Q: The target is an anti-sigma factor antagonist from Streptomyces.

Target sequence: MPPHHGARPRPLPSEQTAATADISVVSLHGAIDHHTVDDLSDTLLFPRGTAAARTVINLSAVTFIDSSGINAFITAHHAAQRAGGWLRLAGPIEPVLRVIQIVGLDEIMGCYPSTRRALAA

Starting binder: RIRRERARVRFRREPDGSLTLTLTTPRGTRTARNVAVARTPRGGYVVAAPPSNFAFRRVEALSPLPAGEPEVDVWVEFFDLQ

The predicted pose of the binder on its target:
């Protein structure tokens, strides 16, 4: 059983770019789990600069996601809806896509095979 | 690999507006705080119960998100995410 690290959460490396004036892309790297989920939540809810209400989450470098990550994406979805926008998922690898599909997350936000597809939706 | 199990799920809205979920199965009771819930277009719900490595969705019952409701009895599908 892994120890609790409440004082030193692991970072979840991310990169944010403005794909258009109204849409940003947030690229995440590594494992999304209870060790990294606080950093994920900070990234999704408190973006740098003027936050776009419309966000594509690039999952292509995400290797793992658990219930903590799913909860964070649901929370971010509601925040986007309150701002009149949306959250879209892009490029999950098979293990991550399987989790997304099993829990039904792809029924509440769009899930696309690539960032290009998510931007064109 | 996917196992469907019958469970009682109870939502409680806390004074700060957050949701607390209590999941009761034959194996025991678990509580998760700060639970996020979303309604699907097909009339179900997506719920994840951190910090547990379970995720589940309501598949066979439709009810509104709790707004003062202390208890909802639903079927849930449990998924082991490890």
């Amino acid at each position: 059983m892994p120890p609790h690290h409440g004082a030193r959460p692991r970072p979840l490396p991310s990169e944010q770019t403005a794909a258009t004036a109204d849409i940003s892309v947030v690229s995440l790297h590594g494992a999304i789990d209870h060790h990294t989920v606080d950093d994920l939540s900070d990234t999704l809810l408190f973006p740098r600069g003027t936050a776009a209400a419309r966000t594509v989450i690039n999952l292509s470098a995400v290797t793992f996601i658990d219930s903590s990550g799913i909860n964070a994406f649901i929370t971010a979805h509601h925040a986007a809806q309150r701002a009149g926008g949306w959250l879209r998922l892009a490029g999950p690898i098979e293990p991550v896509l399987r989790v997304i599909q099993i829990v039904g997350l792809d029924e509440i936000m769009g899930c696309y095979p690539s960032t290009r597809r998510a931007l064109a939706a | 690999r996917i196992r469907r199990e019958r469970a009682r799920v109870r939502f409680r809205r806390e004074p700060d507006g957050s949701l607390t979920l209590t999941l009761t199965t034959p194996r025991g009771t678990r509580t998760a705080r700060n639970v996020a819930v979303a309604r699907t277009p097909r009339g179900g719900y997506v719920v994840a119960a951190p910090p547990s490595n379970f995720a589940f969705r309501r598949v066979e019952a439709l009810s509104p998100l709790p707004a003062g409701e202390p208890e909802v009895d639903v079927w849930v599908e449990f998924f082991d995410l490890q």

A: All structures and outcomes here are computed predictions, not measurements.

Q: What do the binder mutations I2→W and A38→S do?

A: Loop residue I2 rests on target I102, and A38, in strand 4, on target I108. Predicted binding is weaker, so the starting design stays. No reliable pose emerges to explain it, though polar serine may be a poor neighbour for isoleucine.

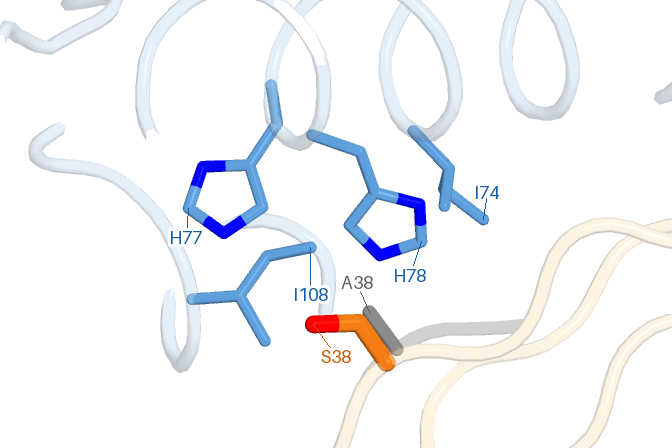
A38→S beside target I74, H77, H78 and I108, with the old side chain gray, the new one orange and target residues blue. Dashes in these pictures mark polar contacts in a single prediction; a bond that most other predictions lack is treated as absent in the text.

Q: What about V37→A with P51→G?

A: V37 hydrogen-bonds through its backbone to target H78, while loop residue P51 grazes target S67 and S68. Predicted binding is stronger, making this the best design so far. A37 keeps its bond, and the backbones of G51 and A49 now bond to target S68 and S67, respectively. Replacing rigid proline probably lets the loop settle against these serines, though either mutation could contribute.

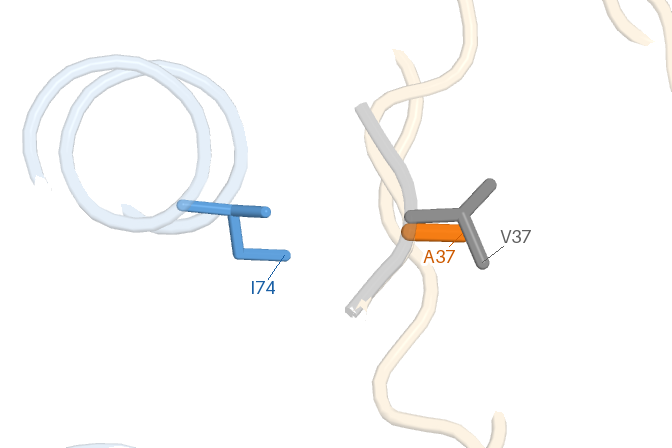
V37→A beside target I74.

Q: Building on that, R1→Q and A37→G?

A: R1 brushes target R98 and I102, and A37 bonds to target H78. The pair is predicted to be strongly deleterious, with no dependable pose. Glycine may leave strand 4 too flexible.

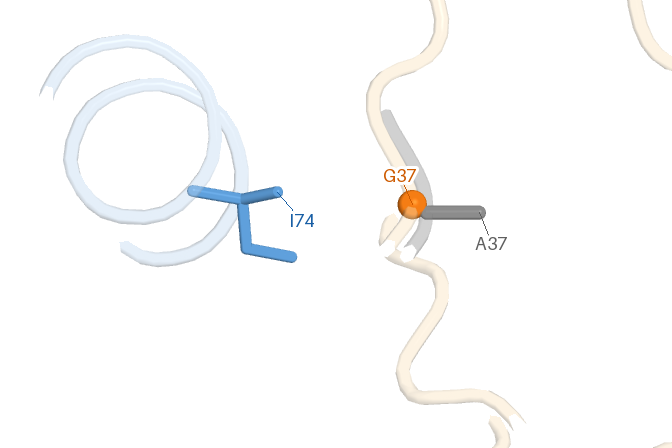
A37→G beside target I74.

Q: How do A38→Y and R57→W fare?

A: A38 touches target I108. Loop residue R57 lies against target I102 and V103, bonding to the former's backbone. Predicted binding is much weaker, and the binder cannot be placed reliably. Tyrosine may overfill a space suited to alanine.

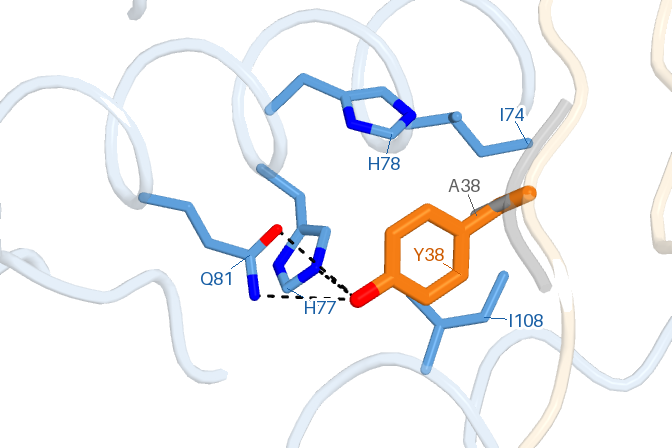
A38→Y among target I74, H77, H78, Q81 and I108.

Q: And V46→A with G51→E?

A: V46, in strand 5, nestles against target I74, G104 and L105, and G51 bonds to target S68. This round is predicted to be deleterious. A46 touches target I108 instead, and E51 makes no lasting contact. Alanine probably underfills the hydrophobic patch, while glutamate may disfavor the loop shape that glycine allows.

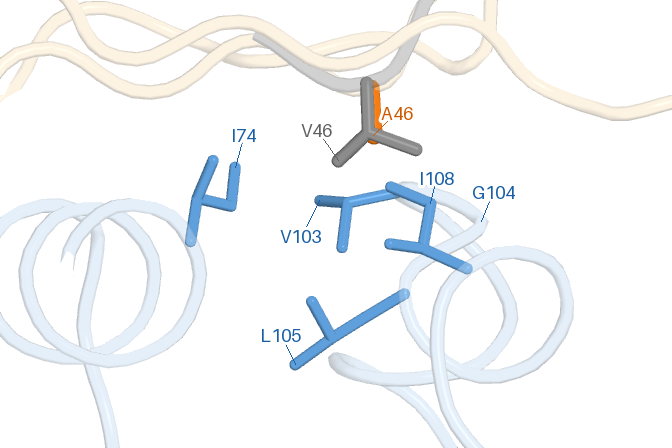
V46→A among target I74, V103, G104, L105 and I108.

Q: What happens with N34→D and A37→P?

A: Loop residue N34 makes a backbone hydrogen bond to target N71, as A37 does to target H78. Predicted binding is weaker. Both bonds survive, but target N71 trades its bond with binder A48 for one with A36, and binder V46 leaves target I74. Proline may distort the strand and shift the fit.

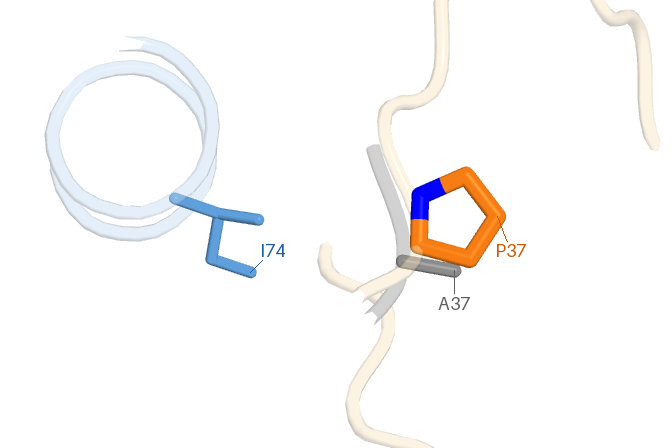
A37→P beside target I74.

Q: What about T40→Y and A48→H?

A: T40, in strand 4, touches target E107. A48, in strand 5, sits against target I70 and N71, its backbone bonding to the latter. Together the mutations are predicted to be highly deleterious. No trustworthy pose results, but histidine plausibly crowds a spot where the backbone approaches the target helix closely.

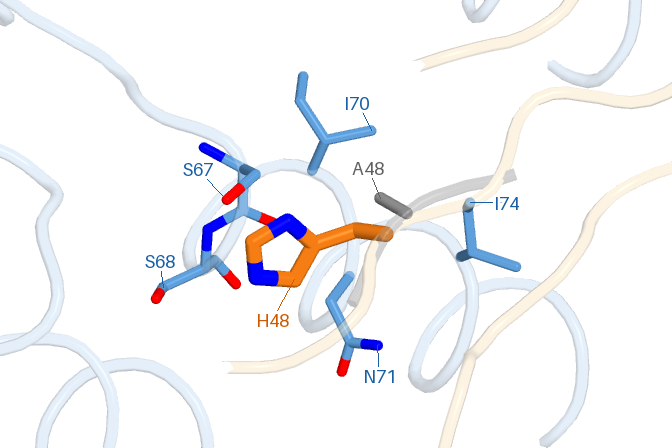
A48→H, laid onto the earlier design's pose, with target S67, S68, I70, N71 and I74.

Q: And R1→D with R57→H?

A: R1 skims target R98 and I102, while R57 contacts target I102 and V103. The combination is predicted to be neutral and is not kept. Neither new residue holds a steady contact, suggesting that these arginines contribute little.

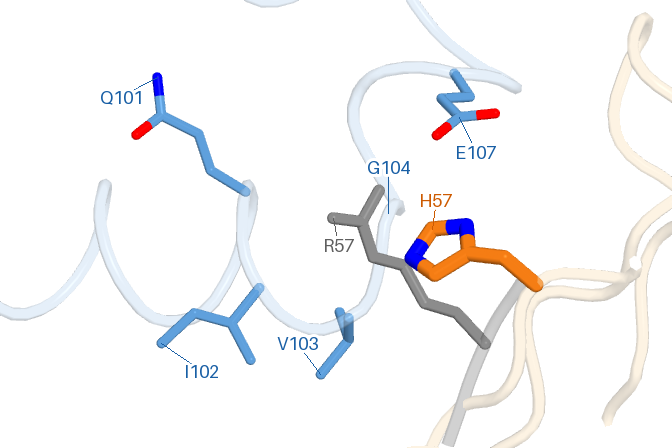
R57→H near target Q101, I102, V103, G104 and E107.

Q: How about T40→N and F79→E?

A: T40 meets target E107, and F79, in strand 7, covers target I102 and V103. Here predicted binding is weaker. N40 gains a hydrogen bond to target E107, but E79 reaches only target I102. Putting a charge against that hydrophobic surface probably costs more than the bond returns.

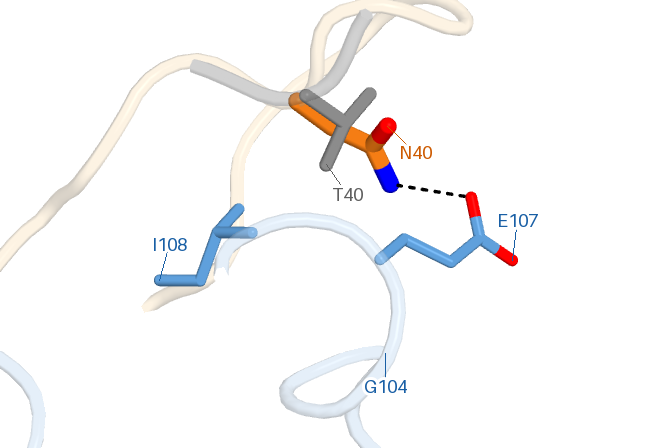
T40→N near target G104, E107 and I108.

Q: What do A38→L and F79→Y do?

A: A38 leans on target I108, and F79 on target I102 and V103. Predicted binding is far weaker, with no reliable pose. Serine, tyrosine and leucine at binder position 38 all accompany losses, suggesting a need for something small and nonpolar, although none is tried alone.

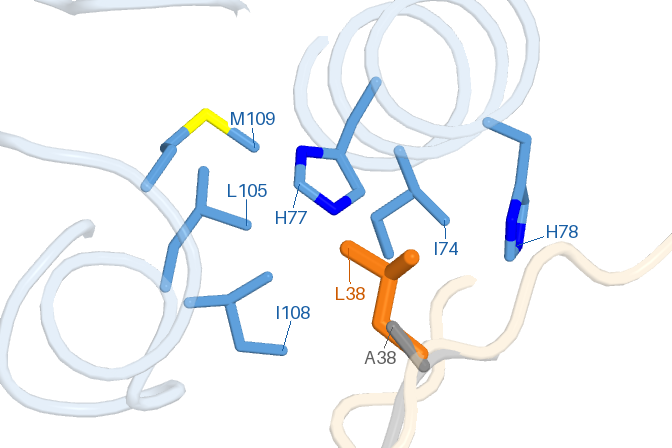
A38→L among target I74, H77, H78, L105, I108 and M109.

Q: And V46→W with F56→I?

A: V46 fits against target I74, G104 and L105, whereas F56, in strand 6, only grazes target V103. These mutations are predicted to be severely deleterious, leaving the pose uncertain. Tryptophan may be too large where alanine seems too small.

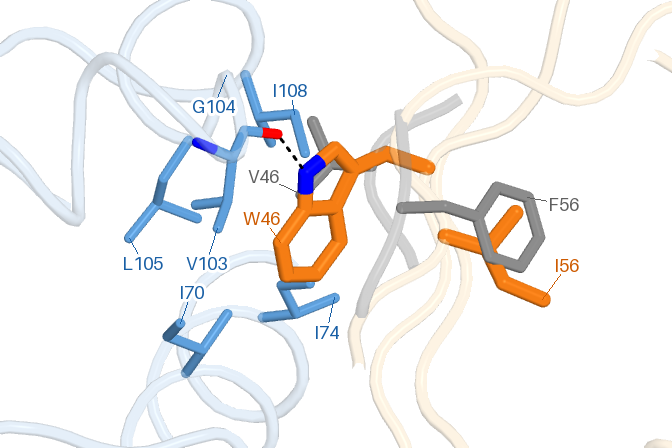
V46→W and F56→I with target I70, I74, V103, G104, L105 and I108.

Q: What about R1→Q and Q82→F, at the binder's ends?

A: R1 lightly touches target R98 and I102, and Q82 has no stable partner. Predicted binding is about the same, so the best design so far stands. Q1 makes no steady contact, while F82 settles on target F64, D66 and S67. That gain may be offset as binder F79 loses target V103 and binder L81 loses target S67.

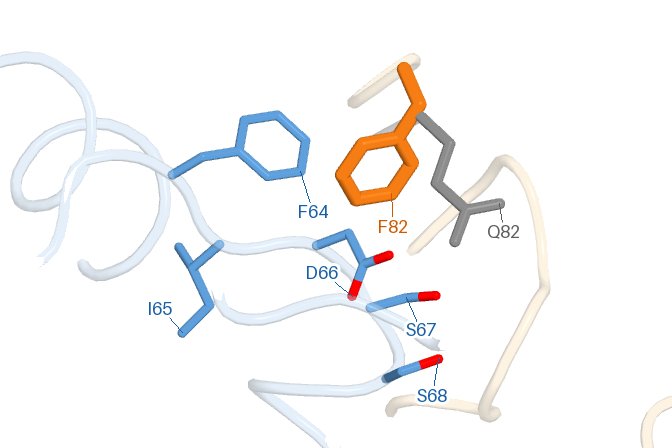
Q82→F beside target F64, I65, D66, S67 and S68.

Q: How do A55→W and R57→I fare?

A: A55, in strand 6, just reaches target V103, and R57 contacts target I102 and V103. This round is predicted to be neutral and is not carried forward. W55 merely brushes target S67, I57 finds no lasting partner, and binder V46 loses target I74. Hydrophobic bulk apparently adds little unless it sits snugly on the target.

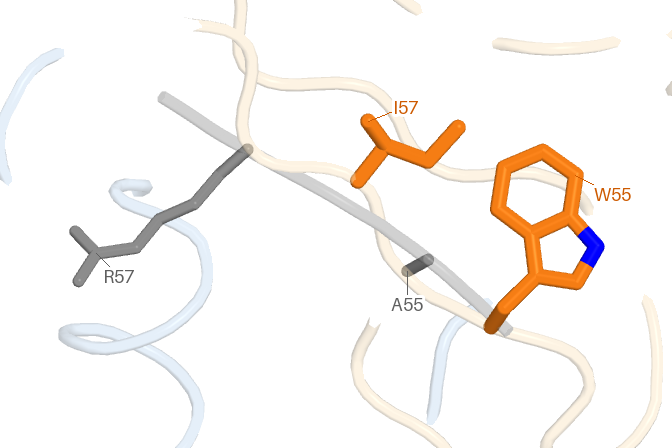
R57→I and A55→W, with the old binder laid onto the new pose and no target residue close enough to draw.

Q: What happens with A36→R and P41→K?

A: A36, in strand 4, rests on target N71 and I74, and loop residue P41 on target E107. Predicted binding is weaker. R36 keeps both partners, but K41 hardly reaches target E107 despite their opposite charges. Binder N34 loses its bond to target N71, and binder V46 slips off target I74, so arginine's bulk may displace the strands.

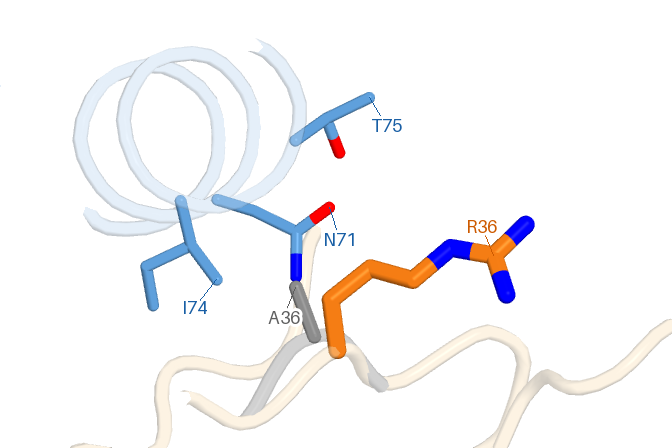
A36→R beside target N71, I74 and T75.

Q: And A55→L with P66→F?

A: A55 makes glancing contact with target V103, and P66, in the binder's helix, has no steady partner. Predicted binding is much stronger, and this becomes the best design so far. L55 spans target S67, V99 and V103, and binder S52 gains a hydrogen bond to target S67, though binder R57, F79 and L81 lose some packing. F66 makes no lasting contact, so leucine is the likelier cause, apparently filling a space that alanine leaves open and tryptophan fits poorly.

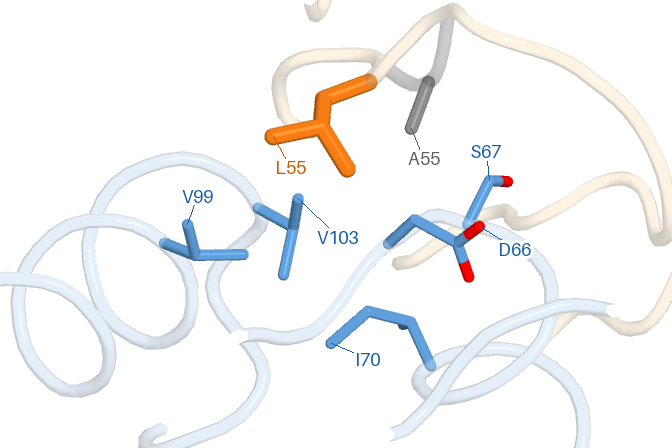
A55→L among target D66, S67, I70, V99 and V103.

Q: From there, what do A49→L and L55→A do?

A: Loop residue A49 bonds through its backbone to target S67, and L55 covers target S67, V99 and V103. The pair is predicted to be strongly deleterious. L49 loses the bond and only skims target S67 and S68, while A55 retains just target V103. The salt bridge from binder R42 to target E107 also disappears. This supports a role for leucine at 55, although disturbing the loop may matter too.

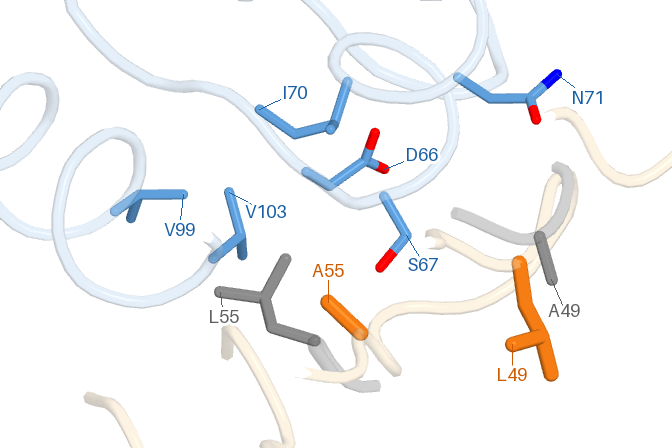
L55→A and A49→L with target D66, S67, I70, N71, V99 and V103.

Q: Which design is best overall?

A: The one carrying V37→A, P51→G, A55→L and P66→F. Its predicted binding is much stronger than the starting design's, and its interface is modelled with confidence.

Final binder: RIRRERARVRFRREPDGSLTLTLTTPRGTRTARNVAAARTPRGGYVVAAPGSNFLFRRVEALSPLFAGEPEVDVWVEFFDLQ

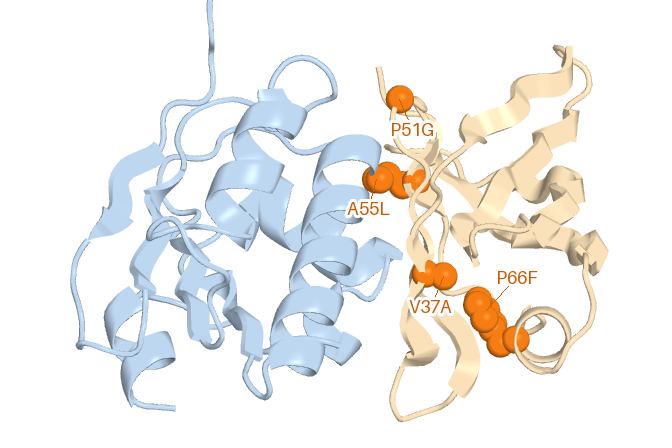
The whole final complex, with the target pale blue, the binder pale orange and side chains that differ from the start as orange spheres.

Q: What does this target want from a binder?

A: The predictions favor closely fitted nonpolar side chains over target I70, I74, V99, I102, V103 and I108. On the binder, that means leucine at 55, valine at 46, phenylalanine at 79, and alanine at 36, 38 and 48.

Around that patch, they favor backbone hydrogen bonds from binder A37 to target H78, from N34 and A48 to target N71, and from the small loop residues A49 and G51 to target S67 and S68. Binder R42 and R58 supply salt bridges to target E107, while binder positions 1, 57 and 82 appear more tolerant.

Because the mutations come in pairs, individual effects remain inferences. Still, the predictions argue against bulk at binder positions 36, 38, 48 and 49, serine at 38, glycine or proline at 37, a much smaller or larger residue at 46, and glutamate at 51 or 79.